Replacements in a nanobody against a PqqD family chaperone

The target is a lasso peptide biosynthesis PqqD family chaperone from Actinomycetes: MPFTLAGHITWTRTEYGMVLLDEAKGAYWNLNPTGVTVLQVLLDSGDLDAAAAALVQEHAVDVGTARADADELLSALRSAGLVLERG

The starting nanobody, numbered sequentially like the target, is: QVQLVESGGGLVQAGGSLRLSCAASGSIFRYWSMGWYRQAPGKQRELVATISTGGSTDYADSVKGRFTISRDNAKNTVYLQMNSLKPEDTAVYYCRHINKMLEPLDNYWGQGTQVTVSS

Here is the predicted structure of the unmutated complex.
Amino acid sequence: MPFTLAGHITWTRTEYGMVLLDEAKGAYWNLNPTGVTVLQVLLDSGDLDAAAAALVQEHAVDVGTARADADELLSALRSAGLVLERG
Amino acid sequence: QVQLVESGGGLVQAGGSLRLSCAASGSIFRYWSMGWYRQAPGKQRELVATISTGGSTDYADSVKGRFTISRDNAKNTVYLQMNSLKPEDTAVYYCRHINKMLEPLDNYWGQGTQVTVSS
């Protein structure tokens, strides 16, 4: 199932990535450019393997490392309440 | 927010050992990599050690071979075993959730735990 930003989250692009605002909690988060790539792929497809492939292409790292990094970012995003899994 | 409470600091002679603990409240501990940082008076806060969700570790060059980070997900606790302590290790030590790509902008830090190494 695809992922979505939680309804109270807004964002803006910056020179160094993206800032996410949790309007319910008044909390700000910084997502670096690599994180933006992973987030966009996850929001588009919900596919961690696709996110890992994007990381491999962007950074020339092995696929195992890329998959672990993407998984850790998704877990952090969900734990922080920034991203929800649809149904 | 998740609360992190550091403990285990104290006064120790050079060459001695201390074990720091960082207890997390809440069920989200297992989803985060964890790190120990330290800050000596008048200096910038520096990363000392990290441990991933899968248990992979990394260390600052200044502490390699002397410090060991570990985690116990059942107890929501991360530890820092510090051996062969030097006066240069004197600092307030802090633990945090970490992620390579995502960080809070408010950059809140707890009280930490003081480690003082006498010569």

All structures and outcomes here are computed, and none has been tested experimentally.

The first design combines S33M in CDR1 with N99T in CDR3. Both original residues hydrogen-bond to target Glu72, and Asn99 also touches target Leu73 and Ala76. Together, the replacements appear to disfavor binding in the prediction. No reliable pose emerges, so lost hydrogen bonds are only a plausible explanation.

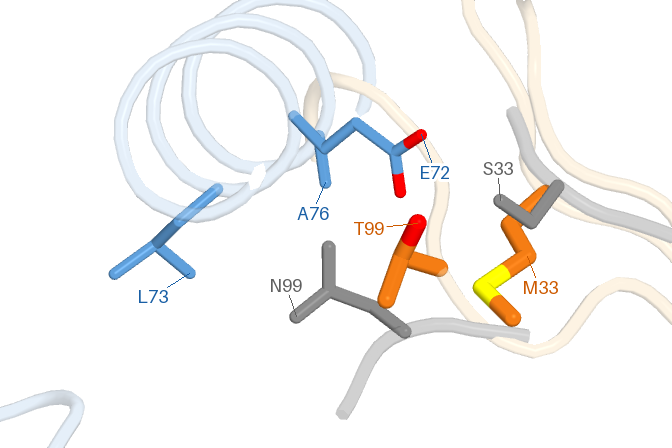
S33M and N99T laid onto the earlier pose near Glu72, Leu73 and Ala76, with old side chains gray, new ones orange and target residues blue. Dashes in these pictures mark polar contacts in a single prediction; the text follows the consensus of the predictions, so the two can differ.

Next come T53K and G54S in CDR2, with M101F in CDR3. Thr53 hydrogen-bonds to target Glu72, Gly54 has no steady partner, and Met101 lies against target Asn32, Thr34, Gly35, Asp69 and Leu73. The computed verdict is favorable, and this becomes the baseline. Lys53 forms a salt bridge with target Asp71 and a hydrogen bond to target Ser75, while Phe101 keeps methionine's contacts. Charge pairing or the more rigid ring could help, but neither is isolated.

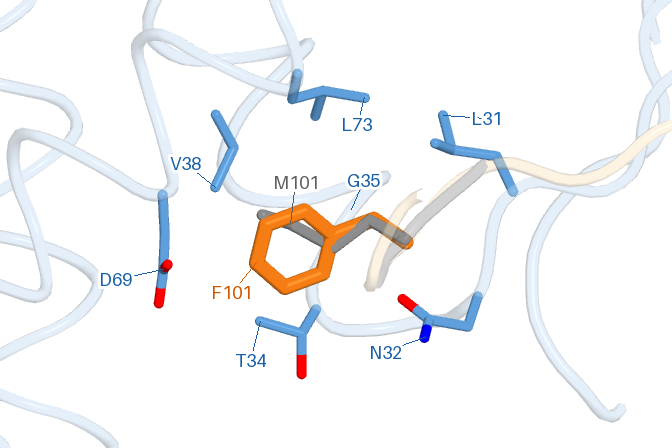
M101F among target Asn32, Thr34, Gly35, Asp69 and Leu73.

F101I, E103D and L105V alter three CDR3 residues whose backbones pair with target Asn32, Asn30 and Tyr28, respectively. The result is predicted to bind far more loosely than the baseline. It has no dependable pose; smaller side chains, two branching close to the backbone, may fit this stretch poorly.

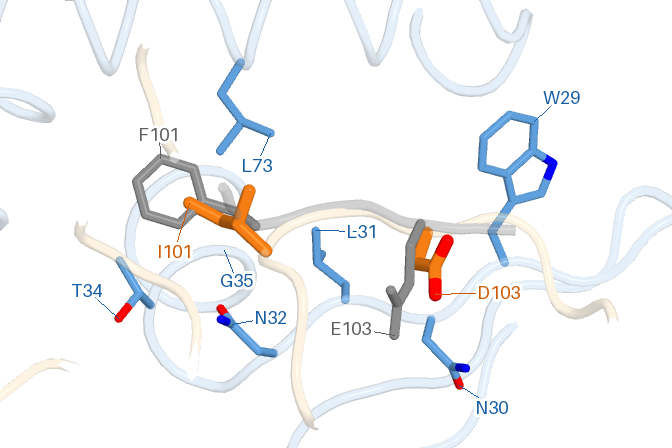
F101I and E103D beside target Asn30, Asn32 and Leu73.

K53W replaces the partner of target Asp71, and L102M changes a leucine nestled among target Trp29, Leu31, Leu73, Ala76, Leu77 and Leu82. Predicted affinity falls sharply. The model cannot settle on a complex, leaving open whether the bulky tryptophan or the flexible methionine is responsible.

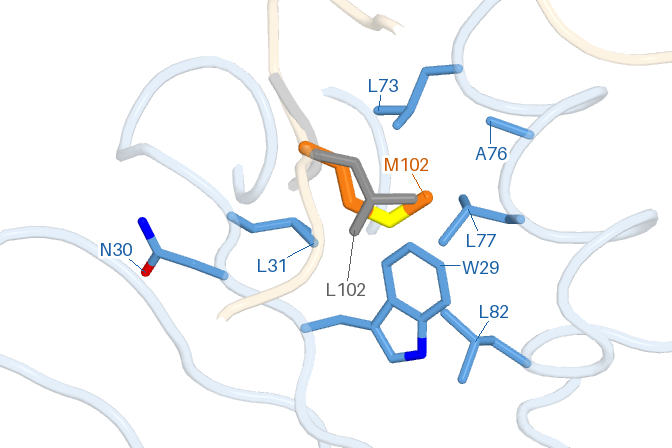
L102M among target Trp29, Leu31, Leu73 and Leu77.

F101H and L102K change neighbors that both touch target Leu73. With these installed, the nanobody is expected to be a far inferior binder. No convincing pose is found. Burying lysine's charge in a hydrophobic pocket would be costly, and histidine adds polarity next door.

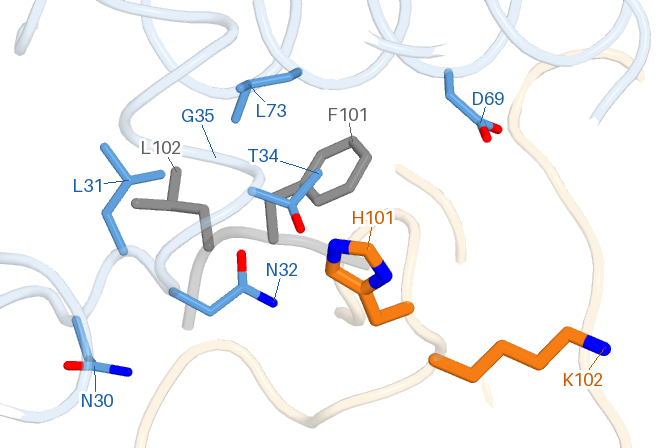
F101H and L102K laid onto the earlier pose near target Leu31, Asn32 and Leu73.

The next design carries Y31E, N99I and L105V. Tyr31 touches target Ser79, Asn99 bonds to the backbone of target Glu72, and Leu105 covers target Val19, Tyr28, Trp29 and Asn30. The model says the interface weakens greatly. Its placement is uncertain, though L105V has now appeared in two large losses, suggesting that valine may be too short.

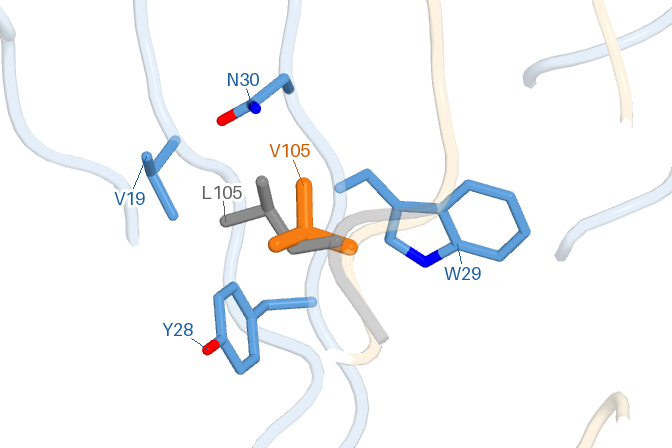
L105V beside target Val19, Tyr28, Trp29 and Asn30.

S33G removes the hydroxyl beside target Glu72, L102I reshapes the pocket residue, and P104M replaces a proline resting on target Trp29. The set appears to favor binding in the model and becomes the baseline. Gly33 bonds to Glu72 through its backbone, Met104 retains Trp29, and Phe101 reaches target Leu55. Ile102 keeps only target Trp29, Leu31 and Leu73, so the contacts do not readily explain the gain.

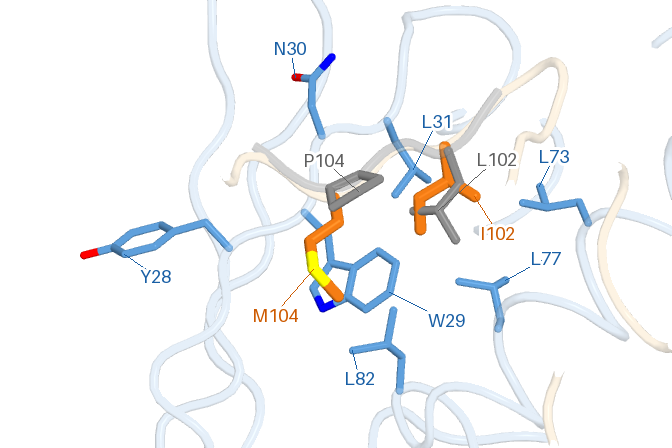
L102I and P104M near target Trp29, Leu31 and Leu73.

K100N and E103F follow. In the starting complex, Lys100 forms a salt bridge with target Asp69 and Glu103 pairs with the backbone of target Asn30. The computed call is strongly unfavorable. No trustworthy pose remains; losing a positive charge beside an acidic helix is one possible cause.

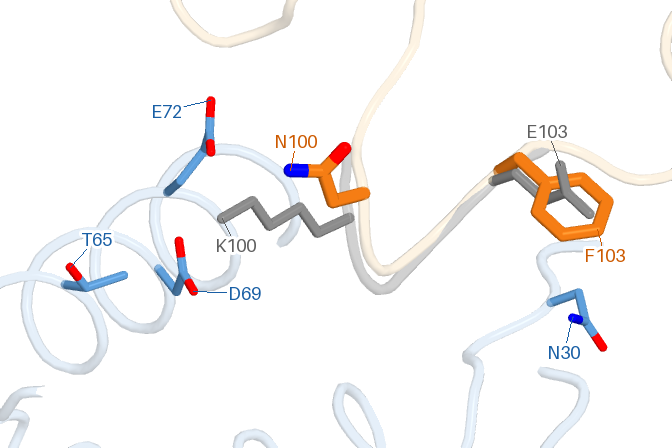
K100N and E103F near target Asn30, Asp69 and Glu72.

G33V, K53R and L105S change two residues bonded to target Glu72 and the leucine covering target Tyr28, Trp29 and Asn30. The predicted binder is far looser than the baseline. Arg53 forms salt bridges with target Asp71 and Glu72, but Val33 loses glycine's hydrogen bond and Ser105 retains only Tyr28. Extra charge pairing apparently cannot offset the accompanying losses.

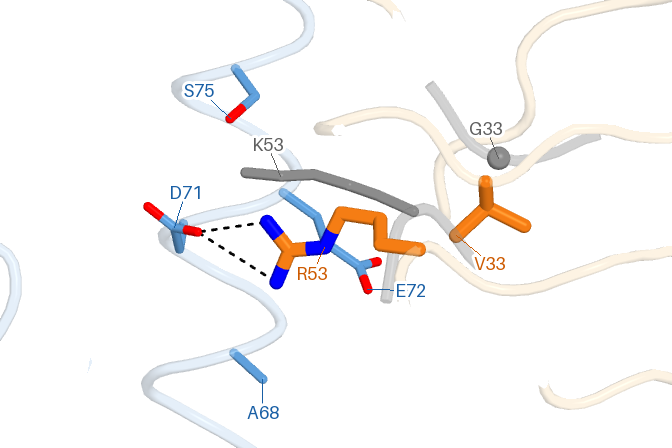
K53R and G33V near target Asp71, Glu72 and Ser75.

K53F replaces the lysine engaging target Asp71, Glu72 and Ser75, while I98W changes a CDR3 residue without steady target contact. Modelled affinity rises, giving a new baseline. Phe53 keeps only Glu72, and Trp98 has no lasting partner. In CDR1, however, Phe29 reaches target Trp29, and Ile28 and Trp32 gain hydrogen bonds to target Ser79 and Ala76, respectively. The benefit may come indirectly through this loop.

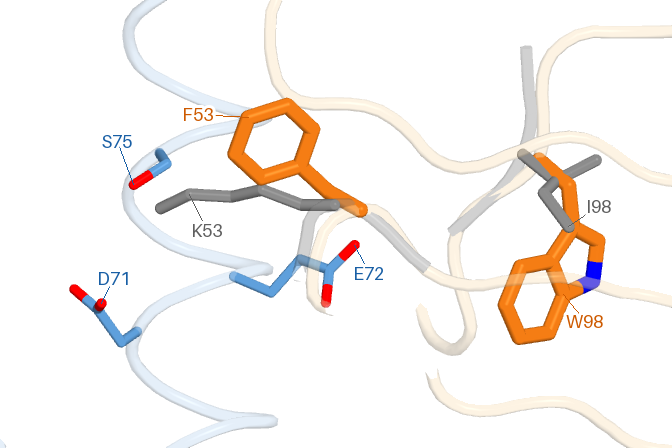
K53F and I98W, with target Asp71, Glu72 and Ser75.

F53K restores lysine where phenylalanine touches target Glu72, alongside D58N at a CDR2 position with no steady contact. This is predicted to be an inferior binder. The salt bridge to target Asp71 returns, but the newly gained CDR1 contacts disappear. That trade may matter, although D58N could also contribute.

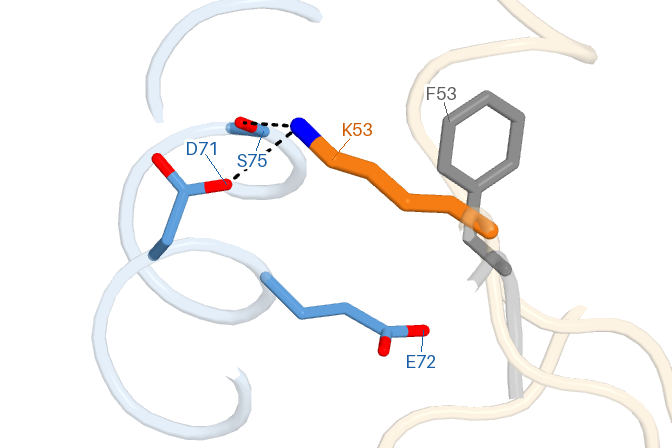
F53K beside target Asp71, Glu72 and Ser75.

S27L, I28E and S52Y come next. Ser27 and Ser52 only graze target Ser79 and Glu72, respectively, whereas Ile28 touches target Trp29 and Ala80 and bonds to Ser79. The model says the interface is much weakened. Leu27 reaches Ala80 and Tyr52 adds little, while Glu28 merely rests against Ser79. Binder Phe29 and Ile102 both lose target Trp29, suggesting that hydrophobic contact around this ring matters.

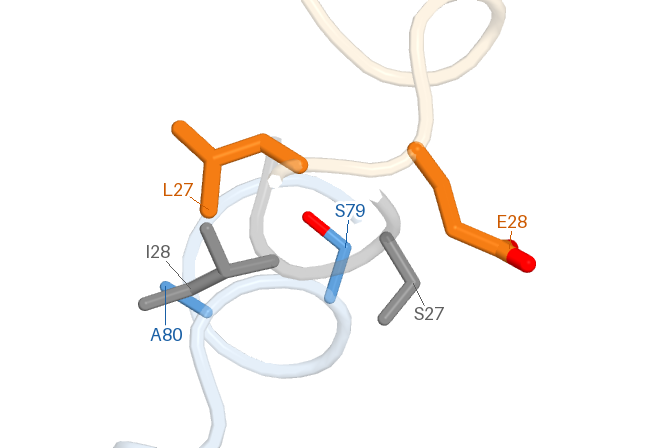
S27L and I28E near target Ser79 and Ala80, with the old binder laid onto the new pose.

W32F changes a tryptophan that touches target Trp29 and hydrogen-bonds to target Ala76 and Ser79; S54N changes a serine skimming target Glu72. The pair appears to disfavor binding strongly in the prediction. Phe32 keeps only a nonpolar contact with Ala76, and Asn54 brushes target Ala68. Phenylalanine lacks tryptophan's reach and ring NH, which could explain the loss.

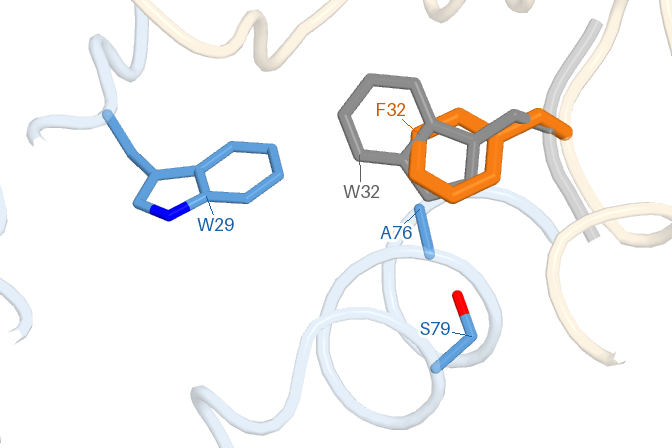
W32F near target Trp29, Ala76 and Ser79.

I28L is then paired with S54N, again changing the residue against target Trp29 and Ala80 and the one skimming target Glu72. The computed verdict is strongly unfavorable. Leu28 touches only target Ser79, and binder Phe29 loses Trp29. Side-chain shape may matter, but S54N is shared with the previous design and could underlie both losses.

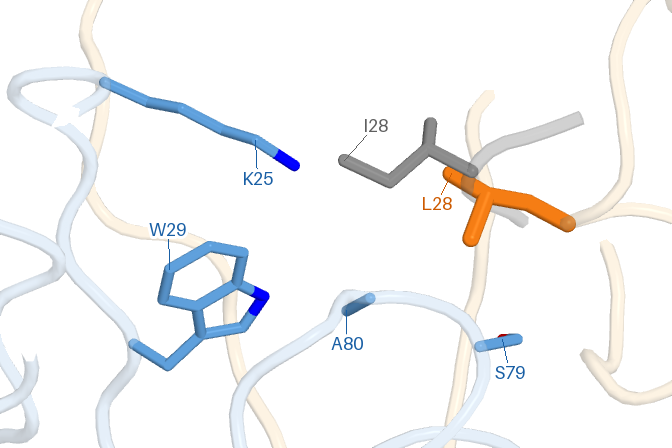
I28L near target Trp29, Ser79 and Ala80.

Y31R, F53P and I102R replace residues touching, in order, target Ser75, target Glu72 and the hydrophobic pocket. The nanobody is predicted to bind far more loosely than the baseline. No pose is credible. Arginine would put a charge among target Trp29, Leu31 and Leu73, and proline removes a backbone NH beside Glu72.

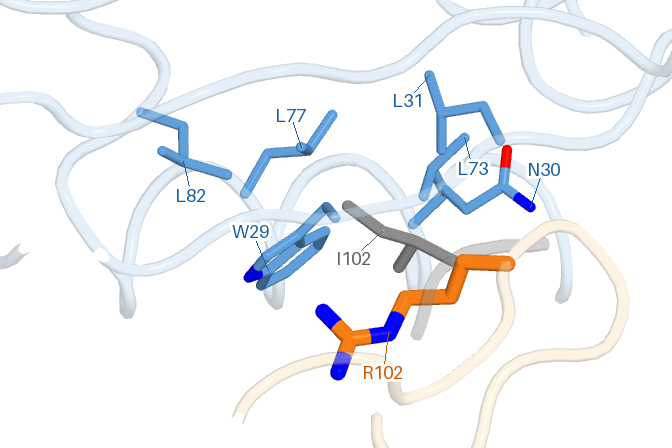
I102R among target Trp29, Leu31 and Leu73.

F53K, beside target Glu72, now accompanies D106N, at a CDR3 position without steady contact. Predicted affinity rises, and this becomes the baseline. Lys53 regains target Asp71 and Ser75, while Asn106 hydrogen-bonds to the backbones of target Gly26 and Tyr28. Its amide can donate hydrogen bonds that aspartate cannot. Since F53K lost ground with D58N, Asn106 is the likelier source of the gain.

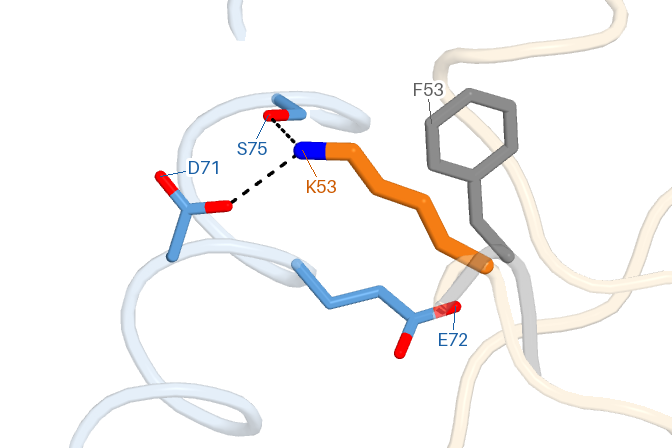
F53K near target Asp71, Glu72 and Ser75.

W32Q, G33L and N99T change the tryptophan against target Trp29, Ala76 and Ser79, the glycine bonded to target Glu72, and the asparagine touching target Leu73. The result is expected to be a far inferior binder. Its pose is unresolved; losing the aromatic ring and crowding position 33 are both plausible causes.

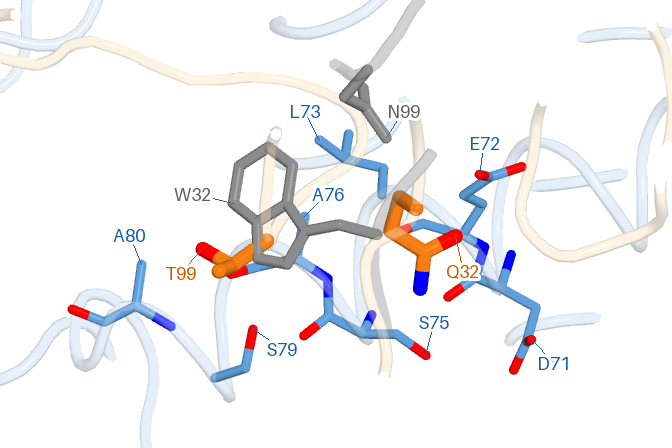
W32Q and N99T laid onto the earlier pose near target Leu73, Ala76 and Ser79.

The best design carries S33G, T53K, G54S, I98W, M101F, L102I, P104M and D106N. It is predicted to bind far better than the start, with a confidently modelled interface: QVQLVESGGGLVQAGGSLRLSCAASGSIFRYWGMGWYRQAPGKQRELVATISKSGSTDYADSVKGRFTISRDNAKNTVYLQMNSLKPEDTAVYYCRHWNKFIEMLNNYWGQGTQVTVSS

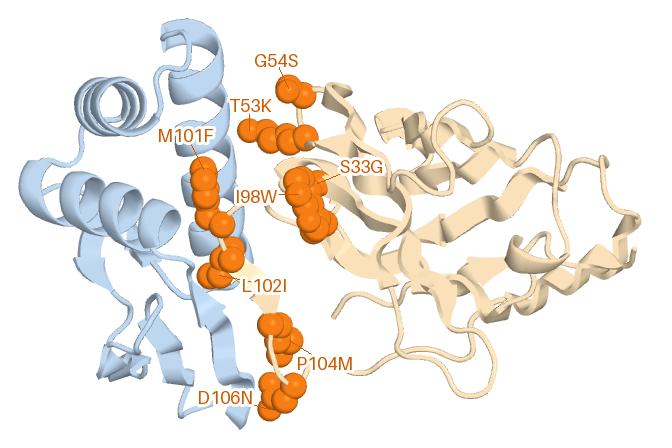
The final complex, with the target pale blue, the binder pale orange and changed side chains as orange spheres.

The predictions favor a CDR3 whose backbone pairs with target Tyr28, Asn30 and Asn32, extended by a hydrogen-bond donor such as asparagine at binder position 106. Its side chains should be largely hydrophobic: phenylalanine at 101, isoleucine or leucine at 102, methionine or proline at 104, and leucine at 105. Along the target's acidic helix, binder Lys100 and Lys53 complement Asp69 and Asp71, although phenylalanine also serves at 53. The favored designs keep binder Ile28, Tyr31, Trp32 and Asn99, with a small residue at 33.

The predictions argue against charge at binder position 102, shorter side chains at 105, bulk at 33, smaller residues at 32 and asparagine at 54. Because every replacement came with others, these preferences are inferences from combinations.